An arginine on one of the target's loops meets both CDR2 and CDR3 of the starting binder, offering its charge to one and hydrogen bonds to the backbone of the other. The target is a CENP-V/GFA domain-containing protein from Pseudomonadota, possibly one domain of it, and the binder is a nanobody, numbered sequentially along its chain. Every structure and outcome here is computed, with the effect of each swap inferred from a predicted interface rather than measured.

Target sequence: MAFEANREMPPVVPCHCTQCRKWSGHFWAATSVAMADFRLVRDEGLRWFRASDTASRGFCALCGSSLSWKPDGRDRMSFSPGAVDGPTGLATGHHIFMDEAGDYCRVSDGTPHYPGDDEA

Starting nanobody: EVQLQESGGGLVQAGGSLRLSCAASGRRSRFSVNGWFRQAPGKEREFVAEIYRRGDFKYYADSVKGRFTISRDNAKNTVYLQMNSLKPEDTAVYYCAAARNLFMPFKYWGQGTQVTVSS

Structure prediction before any mutation:
């Protein structure tokens, strides 16, 4: 499963919340594209799991990759930059829910780190 | 309680400009994502623009790209929509909206302000 990296994408945001840690093993980082621009190079395995009452997670049933997050009613699809082959041009912008990060996690990347939402 | 209040709507000639404002107030009213939507009579509400609080990303519907600019004054906790080169098709009630973070839906909405563009 791979995404094309040729559209406007915001800086990457790692989320350290408990659900994201359980899903990905550490934190789950995402950027986004407009829904109209969401394309997979190969999408035969894409499946959706209802992760909460407001959002769904996309994953690959063929390889197990955690791929995407779709909040209800938003015009953008959040997805893992790790699913993009080759150079992305992206950088981490900030981290959220750092209060829920695993005790094995230390981030020293110089970006803003927020205990919860970035304006909680 | 969180409140979003739009202002700046009105009647304008085609080709003209308006600037909408959305002031946020209340406890925990500083949102990570702010947006504008609009609803024309007899149509469903549609997305217009969104901005991240950090100022590191803005996104526009194709129908308004190049004519509308979303911006934010964080000190005033206010979001703006500068609307230039207005067309009769832009006539609608404009709503500001907010989401807690990049991964949440827009759950907070203003009451709306009318924009009417006459030919």
């Amino acid at each position: 499963m791979a995404f094309e990296a040729n559209r406007e994408m915001p800086p990457v945001v790692p989320c350290h919340c408990t659900q994201c840690r359980k899903w990905s093993g550490h934190f789950w980082a995402a950027t986004s594209v407009a829904m109209a621009d969401f394309r997979l190079v190969r999408d035969e395995g894409l499946r959706w799991f209802r992760a909460s009452d407001t959002a769904s997670r996309g994953f690959c049933a063929l390889c197990g990759s955690s791929l995407s997050w779709k909040p209800d009613g938003r015009d953008r699809m959040s997805f893992s930059p790790g699913a993009v082959d080759g150079p992305t041009g992206l950088a981490t912008g900030h981290h959220i829910f750092m209060d829920e990060a695993g005790d094995y996690c230390r981030v020293s990347d110089g970006t803003p780190h927020y205990p919860g939402d970035d304006e909680a | 309680e969180v409140q979003l209040q739009e202002s700046g709507g009105g009647l304008v000639q085609a080709g003209g400009s308006l600037r909408l404002s959305c002031a946020a107030s209340g406890r925990r009213s500083r949102f990570s994502v702010n947006g504008w939507f609009r609803q024309a009579p007899g149509k469903e509400r549609e997305f217009v623009a969104e901005i991240y609080r950090r100022g590191d990303f803005k996104y526009y519907a194709d129908s308004v790209k190049g004519r509308f600019t979303i911006s934010r004054d964080n000190a005033k906790n206010t979001v703006y929509l500068q609307m230039n080169s207005l067309k009769p098709e832009d006539t609608a009630v404009y709503y500001c909206a907010a989401a807690r973070n990049l991964f949440m839906p827009f759950k907070y909405w203003g009451q709306g302000t009318q924009v009417t563009v006459s030919s």

The arginine is the target's Arg74. Nearby, CDR3 reaches a hydrophobic patch on the strands around the target's Trp69, CDR2 lies along its Glu8 to Pro11, and all three CDRs meet its acidic tail. Each step is compared with the template, meaning the best design so far.

The first step is F106V, in CDR3, where the binder's Phe106 rests against the target's Arg74. The binder ends up with far worse predicted binding, and no reliable pose emerges. The ring may support the arginine or the shape of CDR3 in a way valine cannot.

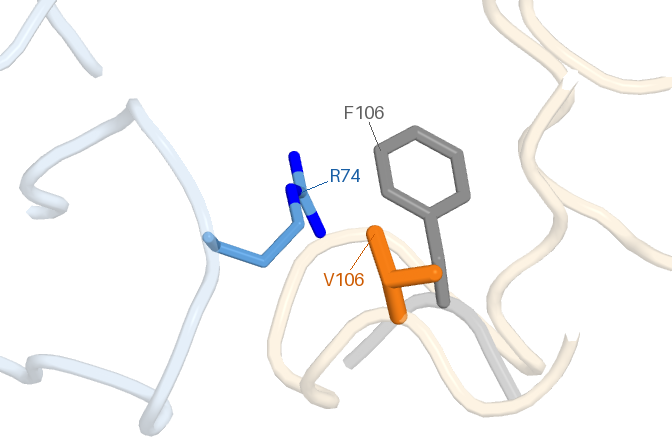
F106V beside the target's Arg74, with the old side chain gray, the new one orange and target residues blue. Only one of the repeated predictions is pictured each time, with dashes for its possible hydrogen bonds; a bond that most other predictions lack is treated as absent in the text.

The next step combines R30Y, Y52K and P105Y. The binder's Arg30 grazes the target's Glu119, Tyr52 lies against Pro10, and Pro105 against Thr54. Once these swaps are introduced, the modelled interaction weakens sharply. There is again no trustworthy pose, so the cause cannot be traced to any one swap.

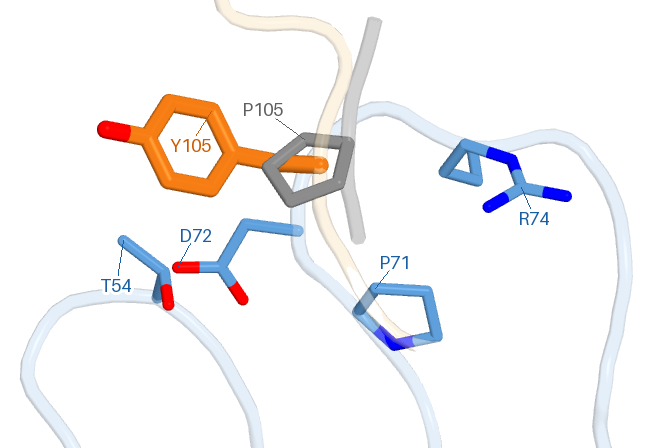
P105Y with the target's Thr54, Pro71, Asp72 and Arg74.

R54Y replaces a CDR2 arginine that hydrogen-bonds to the target's Tyr114 and Asp118 backbone and forms a salt bridge with Asp118. Think of it as neutral for predicted binding. The tyrosine keeps the hydrogen bonds and packs against the target's His94, Tyr114 and Asp118, which may make up for the lost charge pair. The starting design remains the template.

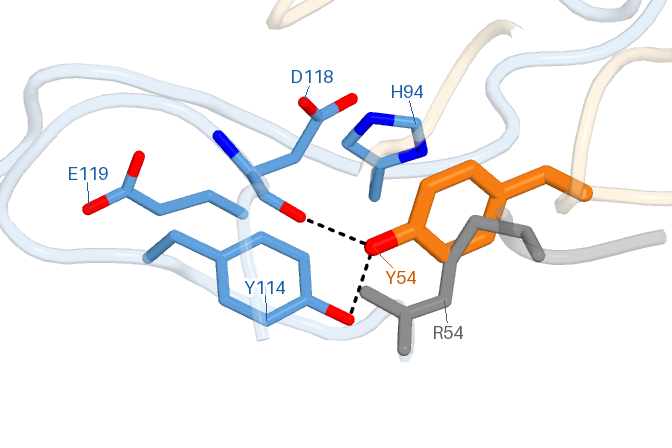
R54Y with the target's His94, Tyr114, Asp118 and Glu119.

G55D adds a side chain where the binder's CDR2 glycine has no stable contact. The computed change in binding is an increase, and this design becomes the template. Asp55 packs against the target's Pro11 and hydrogen-bonds to its His94, so the gain probably comes from occupying a spot that glycine leaves empty.

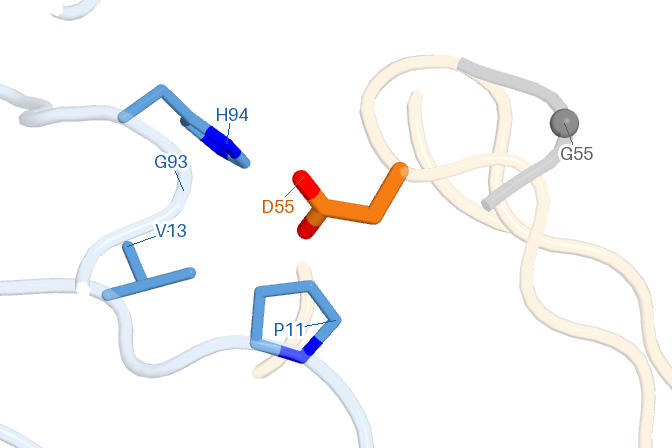
G55D with the target's Pro11, Val13, Gly93 and His94, the old binder laid onto the new pose.

F57N changes a CDR2 ring that lies across the target's Glu8, Pro10 and Arg76. According to the structural model, it decreases binding. Asparagine only brushes the target's Pro10 and Pro11, and the binder's Tyr52 and Asp55 lose their packing on those prolines. A small amide seems a poor substitute for a broad, nonpolar face here.

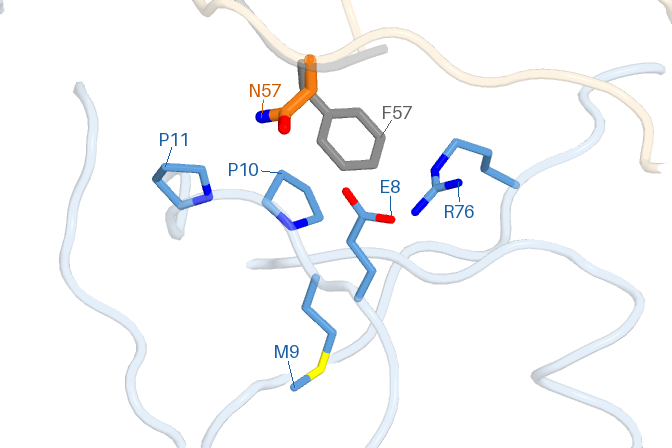
F57N with the target's Glu8 to Pro11 and Arg76.

L102V, P105A and K107A trim CDR3 together. The binder's Leu102 touches the target's Val13 and hydrogen-bonds through its backbone to Arg74, while Pro105 packs on the target's Thr54 and Lys107 skims it. The binder ends up binding better in the prediction, and all three swaps enter the template. Val102 keeps the leucine's contacts, Ala105 lightly touches the target's Pro71 to Arg74, and Ala107 has no steady partner. The loop may settle more comfortably with smaller residues, but the contacts do not explain the gain or single out a swap.

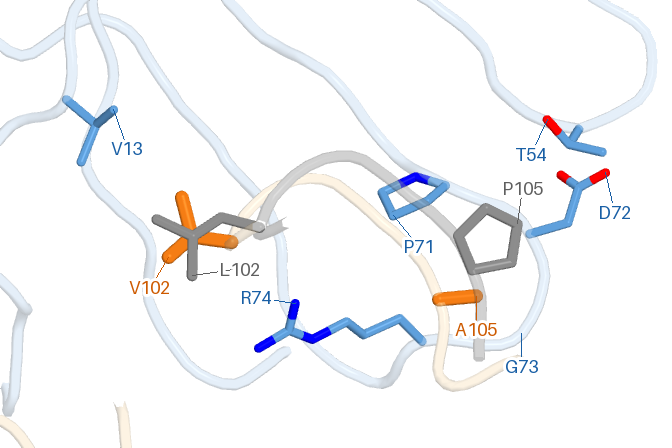
L102V and P105A with the target's Val13, Thr54 and Pro71 to Arg74.

R54W, D55E and Y59F all fall in CDR2. In this template, the binder's Arg54 packs on the target's His94 and Tyr114, Asp55 meets Pro11 and His94, and Tyr59 touches Glu8 and Ala34. With these swaps in place, the predicted interaction weakens. Trp54 and Glu55 keep their predecessors' partners, with Trp54 also reaching the target's Asp118, and Phe59 trades Glu8 for Asp75 and Arg76. Nothing in these contacts clearly accounts for the decline.

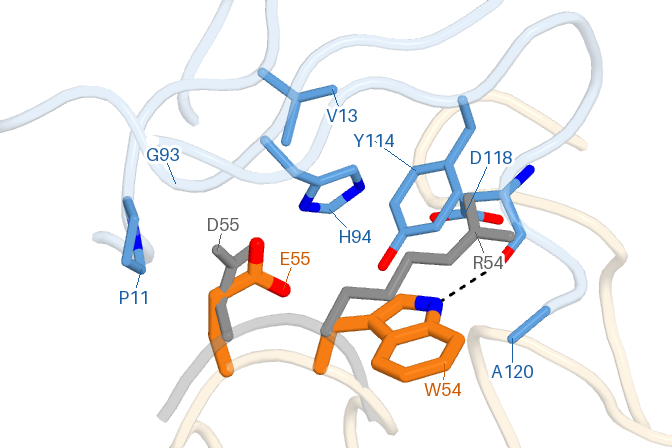
R54W and D55E with the target's Pro11, His94, Tyr114 and Asp118.

S32G removes a CDR1 side chain that now only grazes the target's Asp117. The swap counts as neutral for modelled binding, and the template stands. Glycine makes no lasting contact, which suggests the serine contributes little.

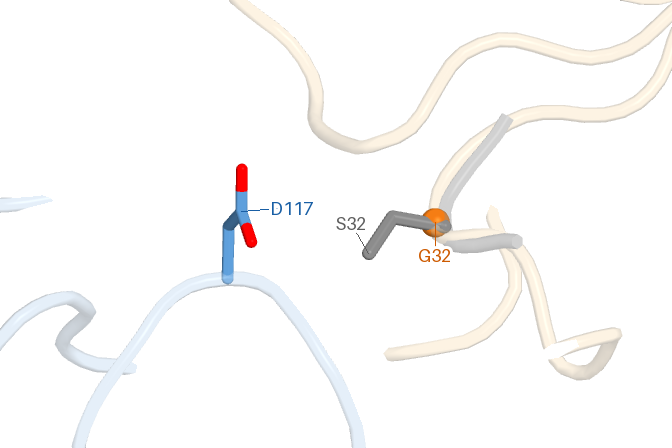
S32G beside the target's Asp117.

F57N is then tried on the current template, where the binder's Phe57 covers the target's Glu8, Met9, Pro10 and Arg76. The computed effect on binding is a decrease. Asn57 again barely reaches the target's prolines, and the binder's Asp55 loses its hydrogen bond to His94. The same result in two backgrounds strengthens the case for a ring here.

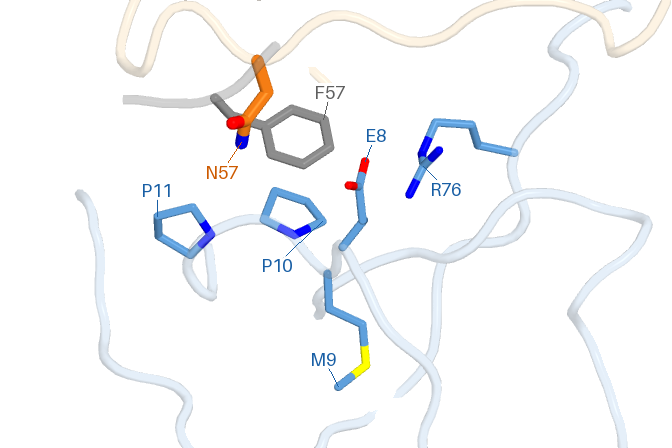
F57N in the current template, with the target's Glu8 to Pro11 and Arg76.

V33E comes paired with F103W. The binder's Val33 skims the target's Arg74, while Phe103 sits among the target's Val13, Ala30, Trp69, Ser78 and Ile96, its backbone hydrogen-bonded to Trp69. The model predicts that the pair reduces binding. Glu33 gains a salt bridge to Arg74, and Trp103 reaches the target's Cys15 and Trp28 but leaves Val13 and Ser78. The larger ring may fit the pocket less well, though a cost from the glutamate cannot be excluded.

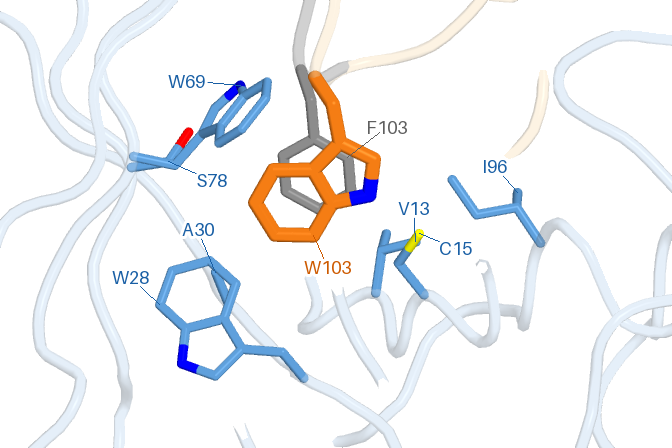
F103W with the target's Val13, Cys15, Trp28, Ala30, Trp69, Ser78 and Ile96.

R28K, R54Q and D55W follow. The binder's Arg28 forms a salt bridge with the target's Asp118, Arg54 rests on His94 and Tyr114, and Asp55 engages Pro11 and His94. The binder is expected to bind about as well as before, so the template is unchanged. Lys28 pairs with the target's Glu119 instead, Gln54 packs on His94 and hydrogen-bonds to Tyr114, and Trp55 spreads over Pro11, Val13, Gly93 and His94. Packing at position 55 may be able to stand in for the aspartate's hydrogen bond.

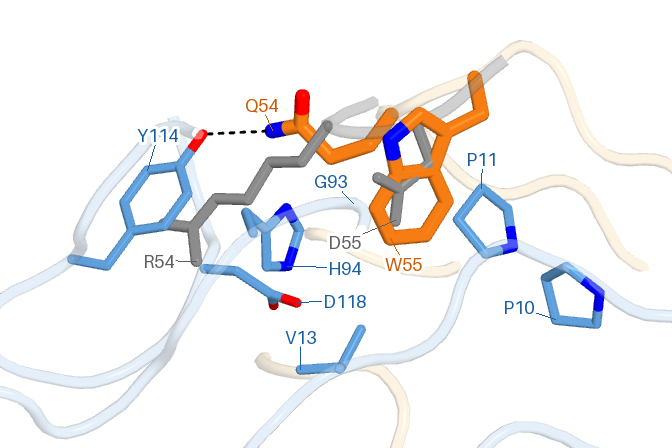
R54Q and D55W with the target's Pro11, Val13, Gly93, His94 and Tyr114.

R30G and S32G strip side chains from CDR1, where the binder's Arg30 has a salt bridge to the target's Glu119 and Ser32 brushes Asp117. Once they are introduced, the modelled interaction is essentially unaltered, and neither is kept. Gly30 merely grazes the target's Ala120 and Gly32 has no steady contact. A salt bridge to an exposed, probably mobile tail seems to be worth little.

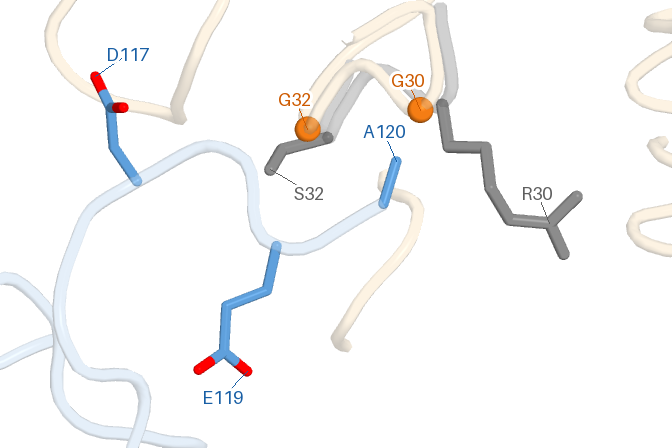
R30G and S32G with the target's Asp117, Glu119 and Ala120.

S32G next accompanies Y52R. The binder's Ser32 lightly touches the target's Asp117, and Tyr52 packs on Pro10 and hydrogen-bonds to Arg74. Think of the pair as neutral for predicted binding, leaving the template in place. Arg52 still packs on the target's Pro10 and hydrogen-bonds to the Pro11 backbone, while Gly32 skims Asp118. Since S32G alone is neutral, arginine appears to be an even exchange for tyrosine, perhaps because its long side chain can also cover the proline.

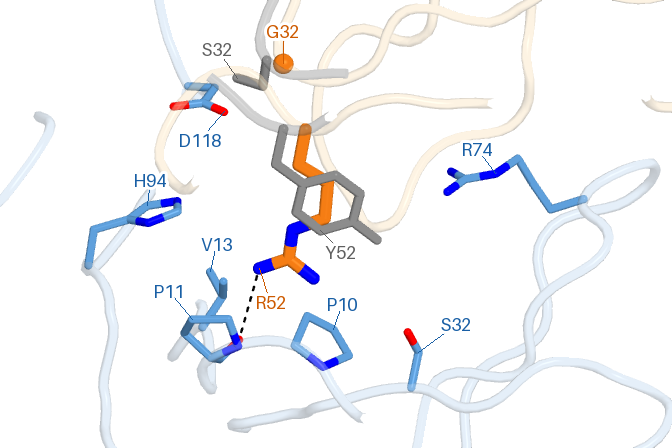
Y52R and S32G with the target's Pro10, Pro11, Arg74 and Asp118.

E50T, F103G and F106L arrive together. The binder's Glu50 forms a salt bridge with the target's Arg74, Phe103 fills the Trp69 pocket, and Phe106 by now only brushes Arg74. The computed change in binding is a steep drop. The nanobody takes a different pose, with Thr50 grazing the target's Thr54, the Gly103 backbone bonded to Gln19, and Leu106 against Asp53. Emptying the pocket while removing the arginine's charge partner probably leaves too little to hold the original orientation.

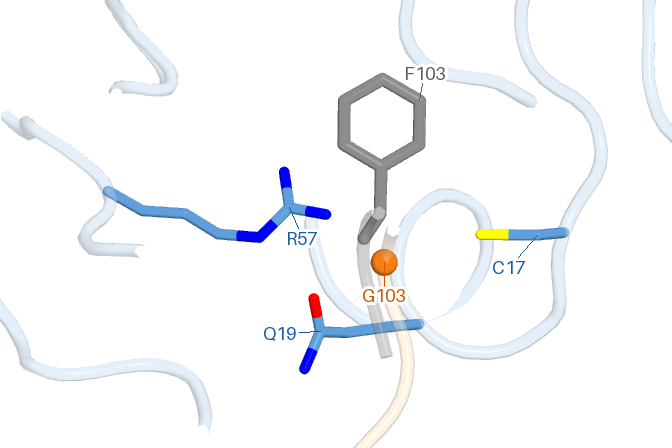
F103G with the target's Cys17, Gln19 and Arg57, the old binder laid onto the new pose.

Another step joins Y59L, R100N and F106V. The binder's Tyr59 touches the target's Glu8 and Ala34, Arg100 packs and pairs with Asp118, and Phe106 skims Arg74. According to the structural model, binding falls sharply. Leu59 touches the target's Arg76 instead, Asn100 barely reaches Asp117 and Asp118, and Val106 packs on Arg74. F106V is the leading suspect, given its earlier result alone. As valine still meets the arginine, the ring may matter more for shaping CDR3 than for that contact.

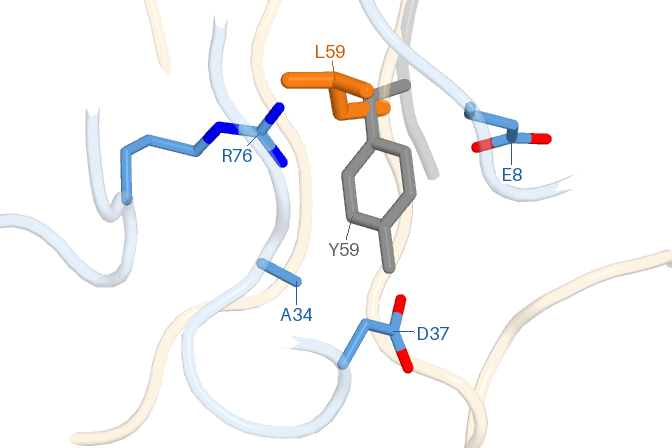
Y59L with the target's Glu8, Ala34, Asp37 and Arg76.

Y52R is now paired with R54V. The binder's Tyr52 contacts the target's Pro10 and Arg74, and Arg54 lies on His94 and Tyr114. The binder ends up with better predicted binding, and the template takes both swaps. Arg52 keeps the packing on Pro10, and Val54 keeps that on His94 and Tyr114. The binder's Arg28 shifts to the target's Asp117 and Glu119, while Asp55 loses its hydrogen bond to His94. Y52R looks neutral in the earlier pairing, which points to the compact valine or to the combination, but R54V is never tested alone.

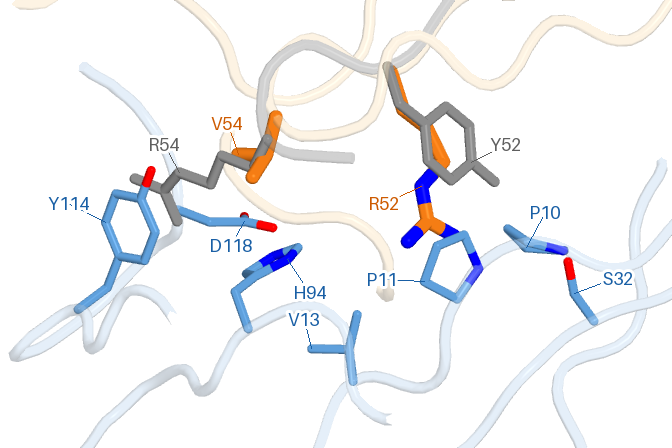
R54V and Y52R with the target's Pro10, Pro11, His94, Tyr114 and Asp118.

R28Y, K58S and F103W span all three CDRs. The binder's Arg28 has salt bridges to the target's Asp117 and Glu119, Lys58 grazes Glu8, and Phe103 occupies its pocket, now including Cys15. Once these swaps are made, the computed interaction weakens greatly. Tyr28 hardly touches Glu119 and Ser58 has no stable partner. Trp103 holds on to the target's Ala30 and Trp69 but loses Val13, Cys15, Ser78 and Ile96. This again suggests that tryptophan seats poorly, although the lost charge pairs may contribute.

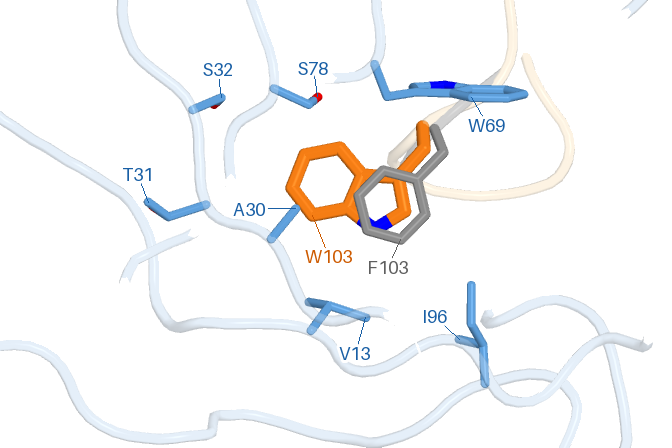
F103W with the target's Val13, Ala30, Trp69, Ser78 and Ile96.

R52L and F103V change the binder's Arg52, which lies on the target's Pro10, and its Phe103, in the Trp69 pocket. The pair amounts to a large downgrade in predicted binding, with no dependable pose. Valine is probably too short to fill the pocket, but the leucine's share is unknown.

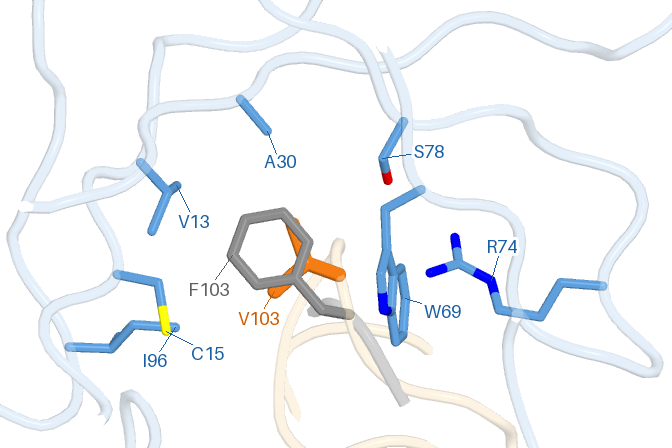
F103V with the target's Val13, Cys15, Ala30, Trp69, Ser78 and Ile96.

The best design overall carries Y52R, R54V, G55D, L102V, P105A and K107A. It is predicted to bind far better than the start, with a confidently modelled interface.

Final nanobody: EVQLQESGGGLVQAGGSLRLSCAASGRRSRFSVNGWFRQAPGKEREFVAEIRRVDDFKYYADSVKGRFTISRDNAKNTVYLQMNSLKPEDTAVYYCAAARNVFMAFAYWGQGTQVTVSS

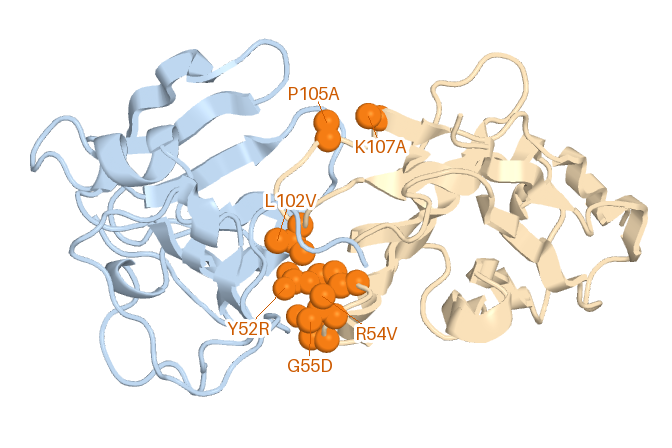
The final complex, with the target pale blue, the binder pale orange and side chains that differ from the start as orange spheres.

The predictions favor a phenylalanine at binder position 103, in the pocket formed by the target's Val13, Cys15, Ala30, Trp69, Ser78 and Ile96. Every design with tryptophan, valine or glycine there fares worse, though always alongside other swaps. Around the target's Arg74, the best design retains a salt bridge from Glu50, backbone hydrogen bonds from positions 102 and 104, and the ring of Phe106. The CDR3 trimmed to Val102, Ala105 and Ala107 is favored as a set.

In CDR2, the predictions favor the aromatic Phe57 across the target's Glu8 to Pro10 and Arg76, and a side chain at position 55 that reaches Pro11, with aspartate the best supported. Tyrosine or arginine at binder position 52 can cover Pro10. Position 54 needs no charge, and valine against the target's His94 and Tyr114 does best in company with Arg52. Contacts with the acidic tail shift from design to design, and the binder's side chains at 30 and 32 appear dispensable. The swaps to avoid are those that shrink Phe57 or Phe106 or resize Phe103, and a new salt bridge elsewhere should not be expected to compensate.